Q: The target is an HTH LytTR-type domain-containing protein from Portibacter lacus, with this sequence: MDSKIPITTFRKILSFDPLKNESKAIELAISKKNNTTTVNIDRIIYLKSNSSYTVIHMDDGTKIVSSTTLKKYADKLGNESFLQVHPSYLINKSSISCYMANQNKIILHNSQEIPVSNSKKEGLLNYLKTLMV

The starting binder is a nanobody: QVKLEESGGGSVQAGGSLRLSCAASGHTSNIYTMGWFRQVPGKEREGVARINTVFGRPWYADSVRDRFTISQDNAKNTVYLQMNSLKLEDTAIYYCTLRRLIIDSSGGPITVWGQGTQVTVSS

Structure prediction before any mutation:
């Protein structure tokens, strides 16, 4: 066992959720030092770069330390549910509580403050405007 | 001006349930997050639960996870907090809160607070 499993593969497997409704649980394989674990991406609040590691912050307060870089996760997750607002931060779009424009910071549902880089500000504002209609 | 209408508090024995409601009215554009904080006299306010009104994503403090459920009406301006398996330590004033999506220097406070609703849990 050994190689990482693509996100799309986990998504298709989880489509068999026995609950009625079309709820879809999309799982992400997290590479840790000695093993791999999986998490539901809906439970992720944000991912933060720590040197060559990534720390995945979960909605229950759990932190998972991954041996894979933030860039690798950004590439896997794409921009459907996640938004990179700073070179060190990839946030779940659904975890945004508000954006403080004067401080150029995002506040997440768990009260975590996330800095926004200047180069990402315009793209962030364009996205947020689509949520206000 | 946005206005918060809170209801649903009261007294209950430990193990019981209560449901809080909070409706926002007035200037409701740009509302993005609604939820509750609570305060025990002499202690700091603490977040209890929040919901993203666009995605429906909830957040819960560890002390209430699995016992409290936050939800919203189809009209995004009303939220509910179902509080089950209540404990003595849940006794507090519960404040409905909201935040707008974008906060700039011309806006009002970052968080708008309701007047508060007493919840009392007795043995």
């Amino acid at each position: 066992m050994d190689s990482k499993i693509p996100i799309t593969t986990f998504r298709k497997i989880l489509s068999f959720d026995p609950l009625k409704n079309e709820s879809k649980a999309i799982e992400l394989a997290i590479s840790k030092k000695n093993n791999t674990t999986t998490v539901n991406i809906d439970r992720i609040i944000y991912l933060k770069s720590n040197s060559s590691y990534t720390v995945i912050h979960m909605d229950d307060g759990t932190k998972i330390v991954s041996s894979t870089t933030l860039k690798k996760y950004a590439d896997k997750l794409g921009n459907e549910s996640f938004l990179q607002v700073h070179p060190s931060y990839l946030i779940n779009k659904s975890s945004i509580s508000c954006y403080m424009a004067n401080q150029n910071k995002i506040i997440l549902h768990n009260s975590q403050e996330i800095p926004v880089s200047n180069s990402k500000k315009e793209g962030l504002l364009n996205y947020l405007k689509t949520l206000m209609v | 001006q946005v206005k918060l209408e809170e209801s649903g508090g009261g007294s209950v024995q430990a193990g019981g349930s209560l449901r809080l409601s909070c409706a926002a009215s007035g200037h409701t554009s740009n509302i993005y997050t609604m939820g509750w904080f609570r305060q025990v006299p002499g202690k700091e306010r603490e977040g209890v639960a929040r919901i993203n009104t666009v995605f429906g994503r909830p957040w819960y403090a560890d002390s209430v996870r699995d016992r409290f459920t936050i939800s919203q009406d189809n009209a995004k301006n009303t939220v509910y907090l179902q509080m089950n398996s209540l404990k003595l330590e849940d006794t507090a004033i519960y404040y409905c809160t909201l935040r707008r999506l974008i906060i700039d220097s011309s806006g009002g406070p970052i968080t708008v607070w309701g007047q508060g609703t007493q919840v009392t849990v007795s043995s």

Where do they meet?

A: The structures and binding effects discussed here are all calculated, not measured. Numbering is sequential along each chain, with no antibody scheme. The binder's CDR2 covers the target's helical Lys93 to Ser95 and its loop residues His109 and Asn110. CDR3 follows the target strand from Ser97 to Met100 and, with CDR1, reaches a hydrophobic patch of Leu128, Leu131 and Met132. Each mutant is compared with the incumbent, the best design so far.

Q: What do the replacements N52H and I102L do to the starting binder?

A: Predicted affinity falls. In the incumbent, Asn52 hydrogen-bonds to the backbone of target Ser94, and Ile102 rests on target Leu128 and Met132. The mutant has no reliable pose, so either a bulkier ring or altered branching could be responsible.

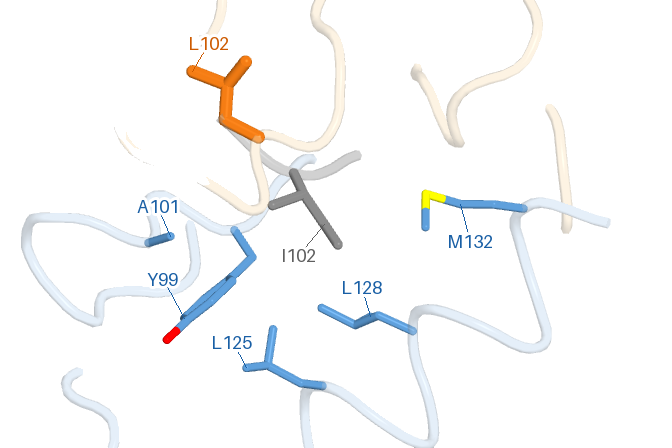
I102L with target Leu125, Leu128 and Met132, showing the old side chain in gray, the new in orange and the target in blue. The close-ups each come from a single predicted structure, whose polar contacts are dashed; the discussion ignores those that don't recur across predictions.

Q: What about N30S with Y32I, in CDR1?

A: That is a predicted gain, and the mutant becomes the incumbent. Ser30 gives up Asn30's contact with target Met132, and Ile32 only grazes target Ile96, Ser97 and Leu131, where tyrosine packed. The binder shifts, and its Ile103 takes over from Ile102 against target Leu128 and Met132. Smaller side chains may let it settle better.

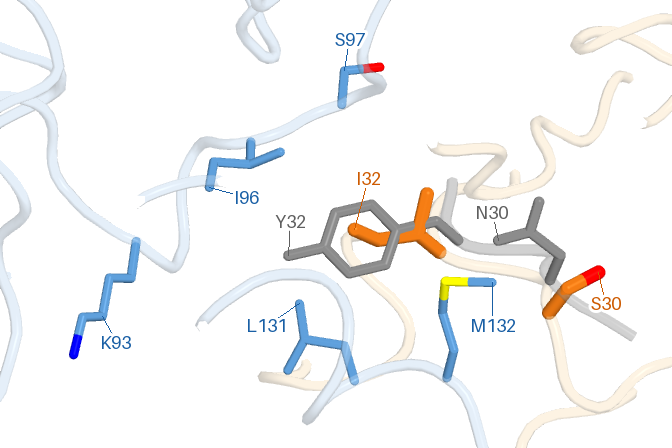
Y32I and N30S with target Ile96, Ser97, Leu131 and Met132.

Q: And N52Y with D104N?

A: The modelled interaction gets much weaker, with no dependable pose. Binder Asn52 was bonding to the backbone of target Ser94 and Ile96, while Asp104 only brushed target Ala101. Tyrosine, like histidine, may be too large for this snug polar spot, though neither is tested alone.

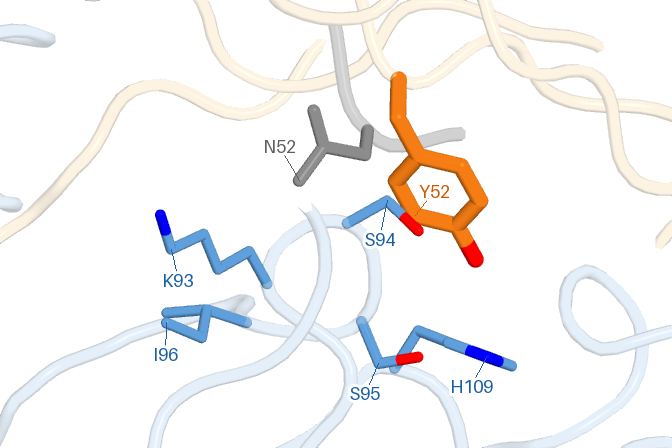
N52Y with target Ser94, Ile96 and His109.

Q: How does S29G fare?

A: Predicted affinity is lower. The binder's serine skims target Leu131 and Val133, and glycine keeps only the latter. So small a change explains little, though glycine may loosen CDR1.

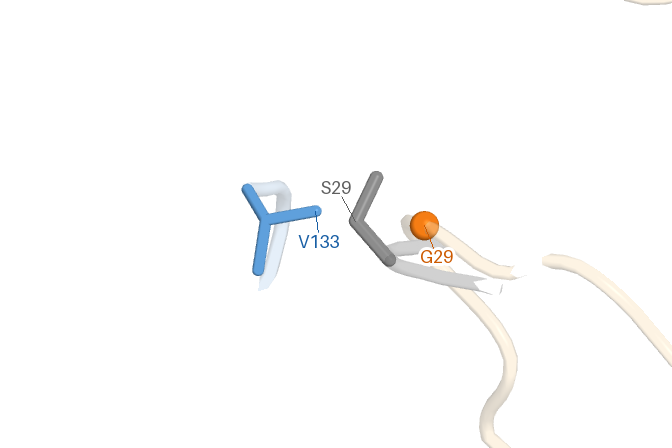
S29G with target Val133.

Q: What comes of W59L and D104W together?

A: A large predicted loss, and the binder's placement becomes uncertain. Its Trp59 lay against target His109 and Asn110, a surface leucine probably covers less well. Putting a bulky ring in place of Asp104, near target Ala101, could also contribute.

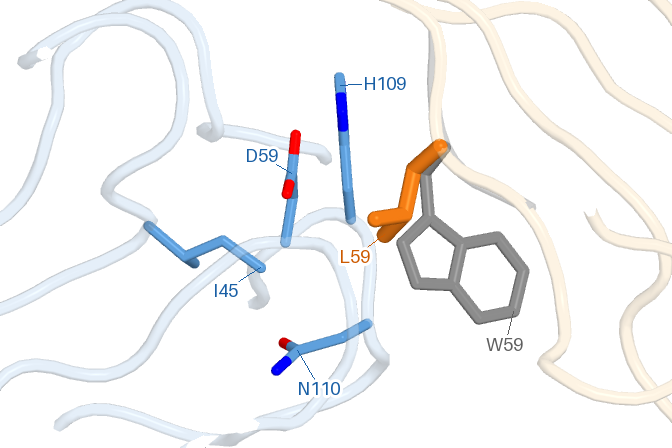
W59L with target His109 and Asn110.

Q: And I31F on its own?

A: Predicted affinity rises, so Phe31 joins the incumbent. Neither side chain holds a steady contact with the target, suggesting an indirect effect through CDR1's shape. Binder Ile32 now packs against target Leu131, and binder Leu101 regains a backbone bond to target Tyr99, although binder Arg99 loses its bond to target Ser97.

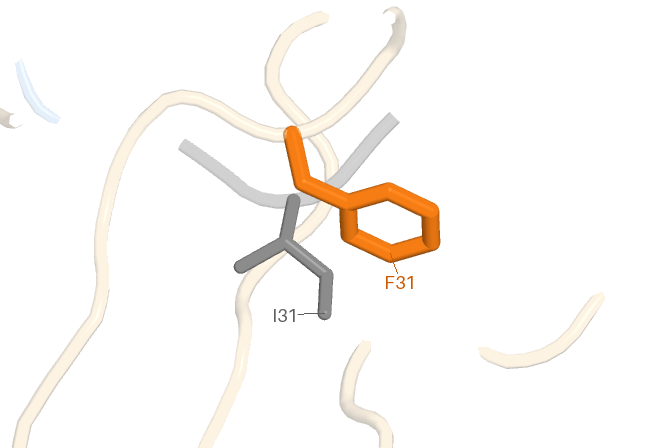
I31F, with no target residue near enough to draw.

Q: What happens with F55H and R100Y?

A: The modelled interaction gets weaker. Binder Phe55 sits against target Lys93 and Ser94, whereas histidine keeps only Ser94 as the pose moves. Binder position 100 scarcely meets target Cys98 either way. Losing a nonpolar ring beside the lysine's carbon chain may outweigh the new bonds to target Ser97.

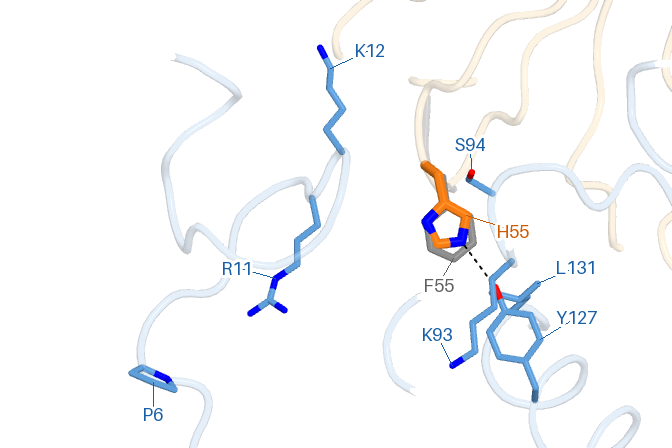
F55H with target Lys93, Ser94, Tyr127 and Leu131.

Q: How about I32N with F55V?

A: Predicted affinity falls sharply, and no trustworthy pose emerges. The replacements alter the binder's contact with target Leu131 and remove its ring from target Lys93 and Ser94. Valine may be too short, but the two effects cannot be separated.

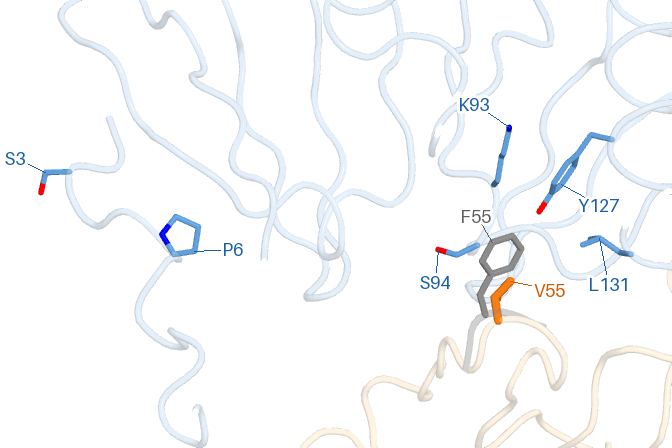
F55V with target Lys93, Ser94, Tyr127 and Leu131.

Q: What is the result of S29K and W59S?

A: The predicted loss is large, and the pose is unresolved. Serine offers little of the surface that binder Trp59 laid on target His109 and Asn110. Lysine also brings a charge where binder Ser29 skirted the nonpolar target residues Leu131 to Val133.

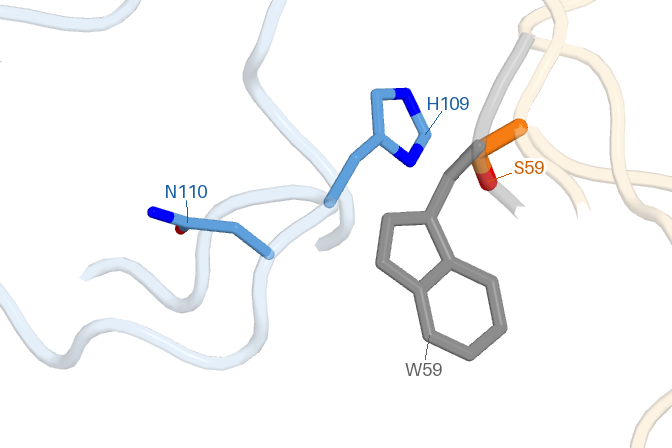
W59S with target His109 and Asn110.

Q: What does I102W do in CDR3?

A: Predicted affinity is much lower. Tryptophan keeps isoleucine's contacts with target Leu125, Leu128 and Met132 and adds target Tyr99 and Lys129, yet binder Ile32 comes away from target Leu131. The ring may prop the surfaces apart: touching more residues need not mean fitting better.

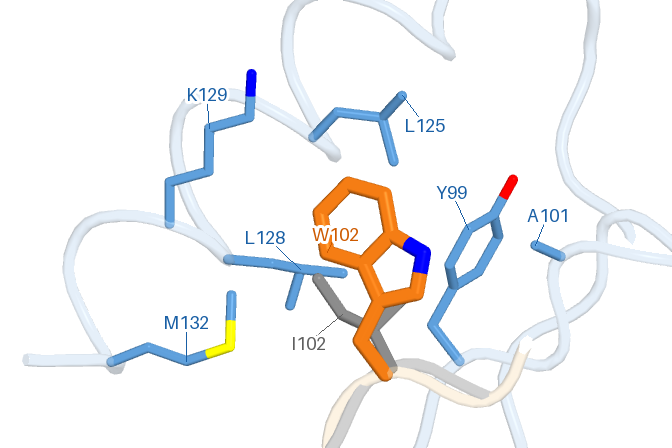
I102W with target Tyr99, Leu125, Leu128, Lys129 and Met132.

Q: And T33F with I102P?

A: This gives a large predicted loss, without a credible pose. Binder Thr33 was bonding to the backbone of target Ser97, which phenylalanine's side chain cannot do. Proline meanwhile constrains CDR3 and may not reach the hydrophobic patch as Ile102 did.

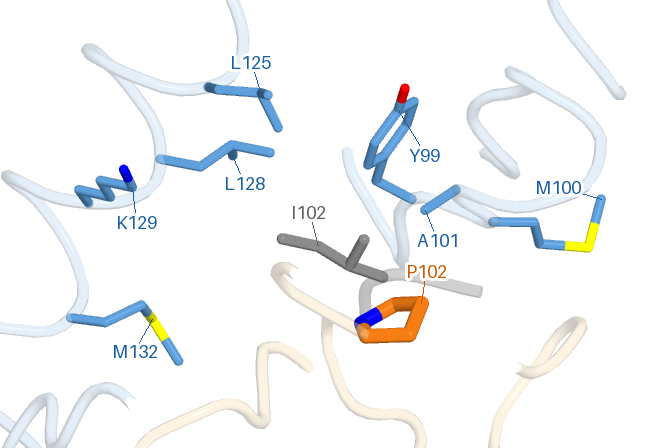
I102P with target Leu125, Leu128 and Met132.

Q: Where do S30R and L101G lead?

A: To a much weaker modelled interaction. Binder Leu101 both bonded to the backbone of target Tyr99 and packed against target Leu128, Leu131 and Met132. Glycine retains none of this, and the pose shifts. Binder Arg30 finds no lasting partner, so the missing leucine is the likelier cause.

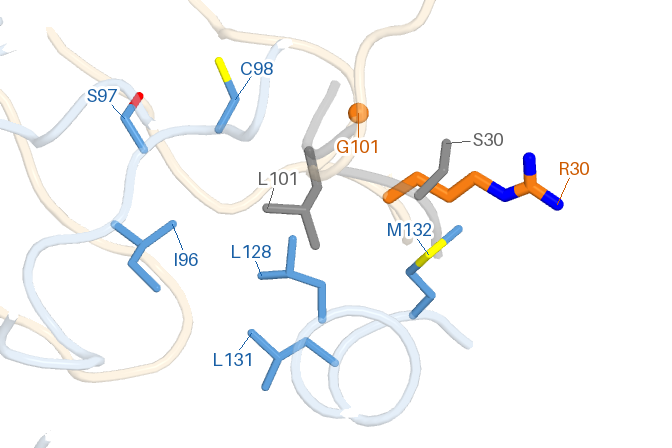
L101G and S30R with target Cys98, Leu128, Leu131 and Met132.

Q: What about R57I, in CDR2?

A: Predicted affinity falls steeply. The binder's arginine hydrogen-bonds to the backbone of target Asp42 and Ile44, and also to target Ser94 and His109. Isoleucine merely grazes Ser94. Short and nonpolar, it cannot rebuild that network, which probably explains the loss.

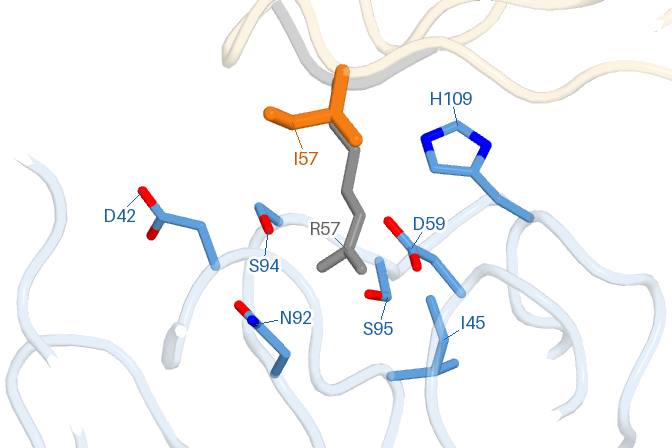
R57I with target Asp42, Ser94, Ser95 and His109.

Q: How do S29N and F55L compare with the incumbent?

A: Their predicted affinity is far lower. Binder Asn29 only brushes target Met132, and Leu55, like histidine, keeps target Ser94 but loses Lys93. The pose shifts, costing binder Asn52 its bond to target Ile96 and Arg57 its bond to target Ile44. Phe55 may help hold CDR2 in place, though it is never replaced alone.

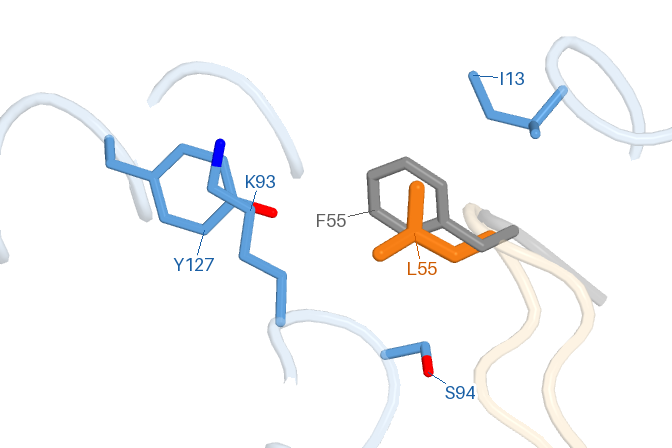
F55L with target Lys93, Ser94 and Tyr127.

Q: And I32T with I103P?

A: The modelled interaction gets stronger, and both replacements are kept. Binder Thr32 only skims target Leu131. Pro103 stays on target Met100 but gives up isoleucine's contact with target Cys98 and backbone bonds to target Tyr99 and Ala101. Elsewhere, binder Ser29 bonds to the backbone of target Met132, and binder Arg99 regains target Ser97. Proline may stiffen CDR3 usefully, but neither replacement can be credited alone.

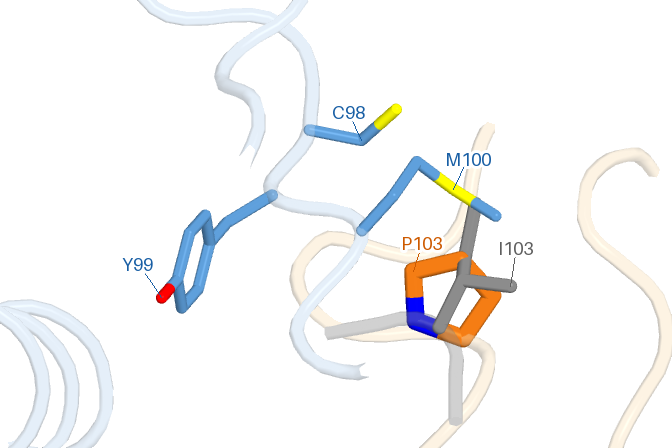
I103P with target Cys98, Tyr99 and Met100.

Q: Which design is best overall?

A: That mutant, which differs from the start by N30S, I31F, Y32T and I103P. Its predicted affinity is far higher than the starting binder's, and its interface is modelled with confidence.

Its sequence is: QVKLEESGGGSVQAGGSLRLSCAASGHTSSFTTMGWFRQVPGKEREGVARINTVFGRPWYADSVRDRFTISQDNAKNTVYLQMNSLKLEDTAIYYCTLRRLIPDSSGGPITVWGQGTQVTVSS

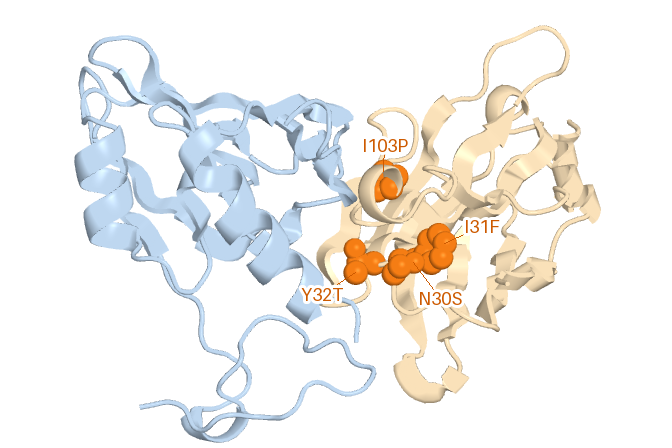
The final complex, with the target pale blue, the binder pale orange and side chains that differ from the start as orange spheres.

Q: So what does this target want from a binder?

A: The predictions favor hydrogen-bonding side chains facing its exposed backbone. The clearest case is binder Arg57, reaching target Asp42, Ile44 and Ser94. Compact Asn52 and Thr33 bond along target Ser94 to Ser97. Aromatic rings appear to suit binder positions 55 and 59, with phenylalanine on target Lys93 and Ser94 and tryptophan on target His109 and Asn110. The hydrophobic patch around target Leu128 seems to want medium aliphatic side chains, supplied by binder Leu101 and Ile102.

The predicted gains come around that core, with small residues at binder positions 30 and 32, phenylalanine at 31 and proline at 103. The predictions argue against removing Arg57, putting tryptophan at 102 or glycine at 29. More tentatively, because these replacements come in pairs, they disfavor rings at 33 or 52 and smaller side chains at 55, 59 or 101.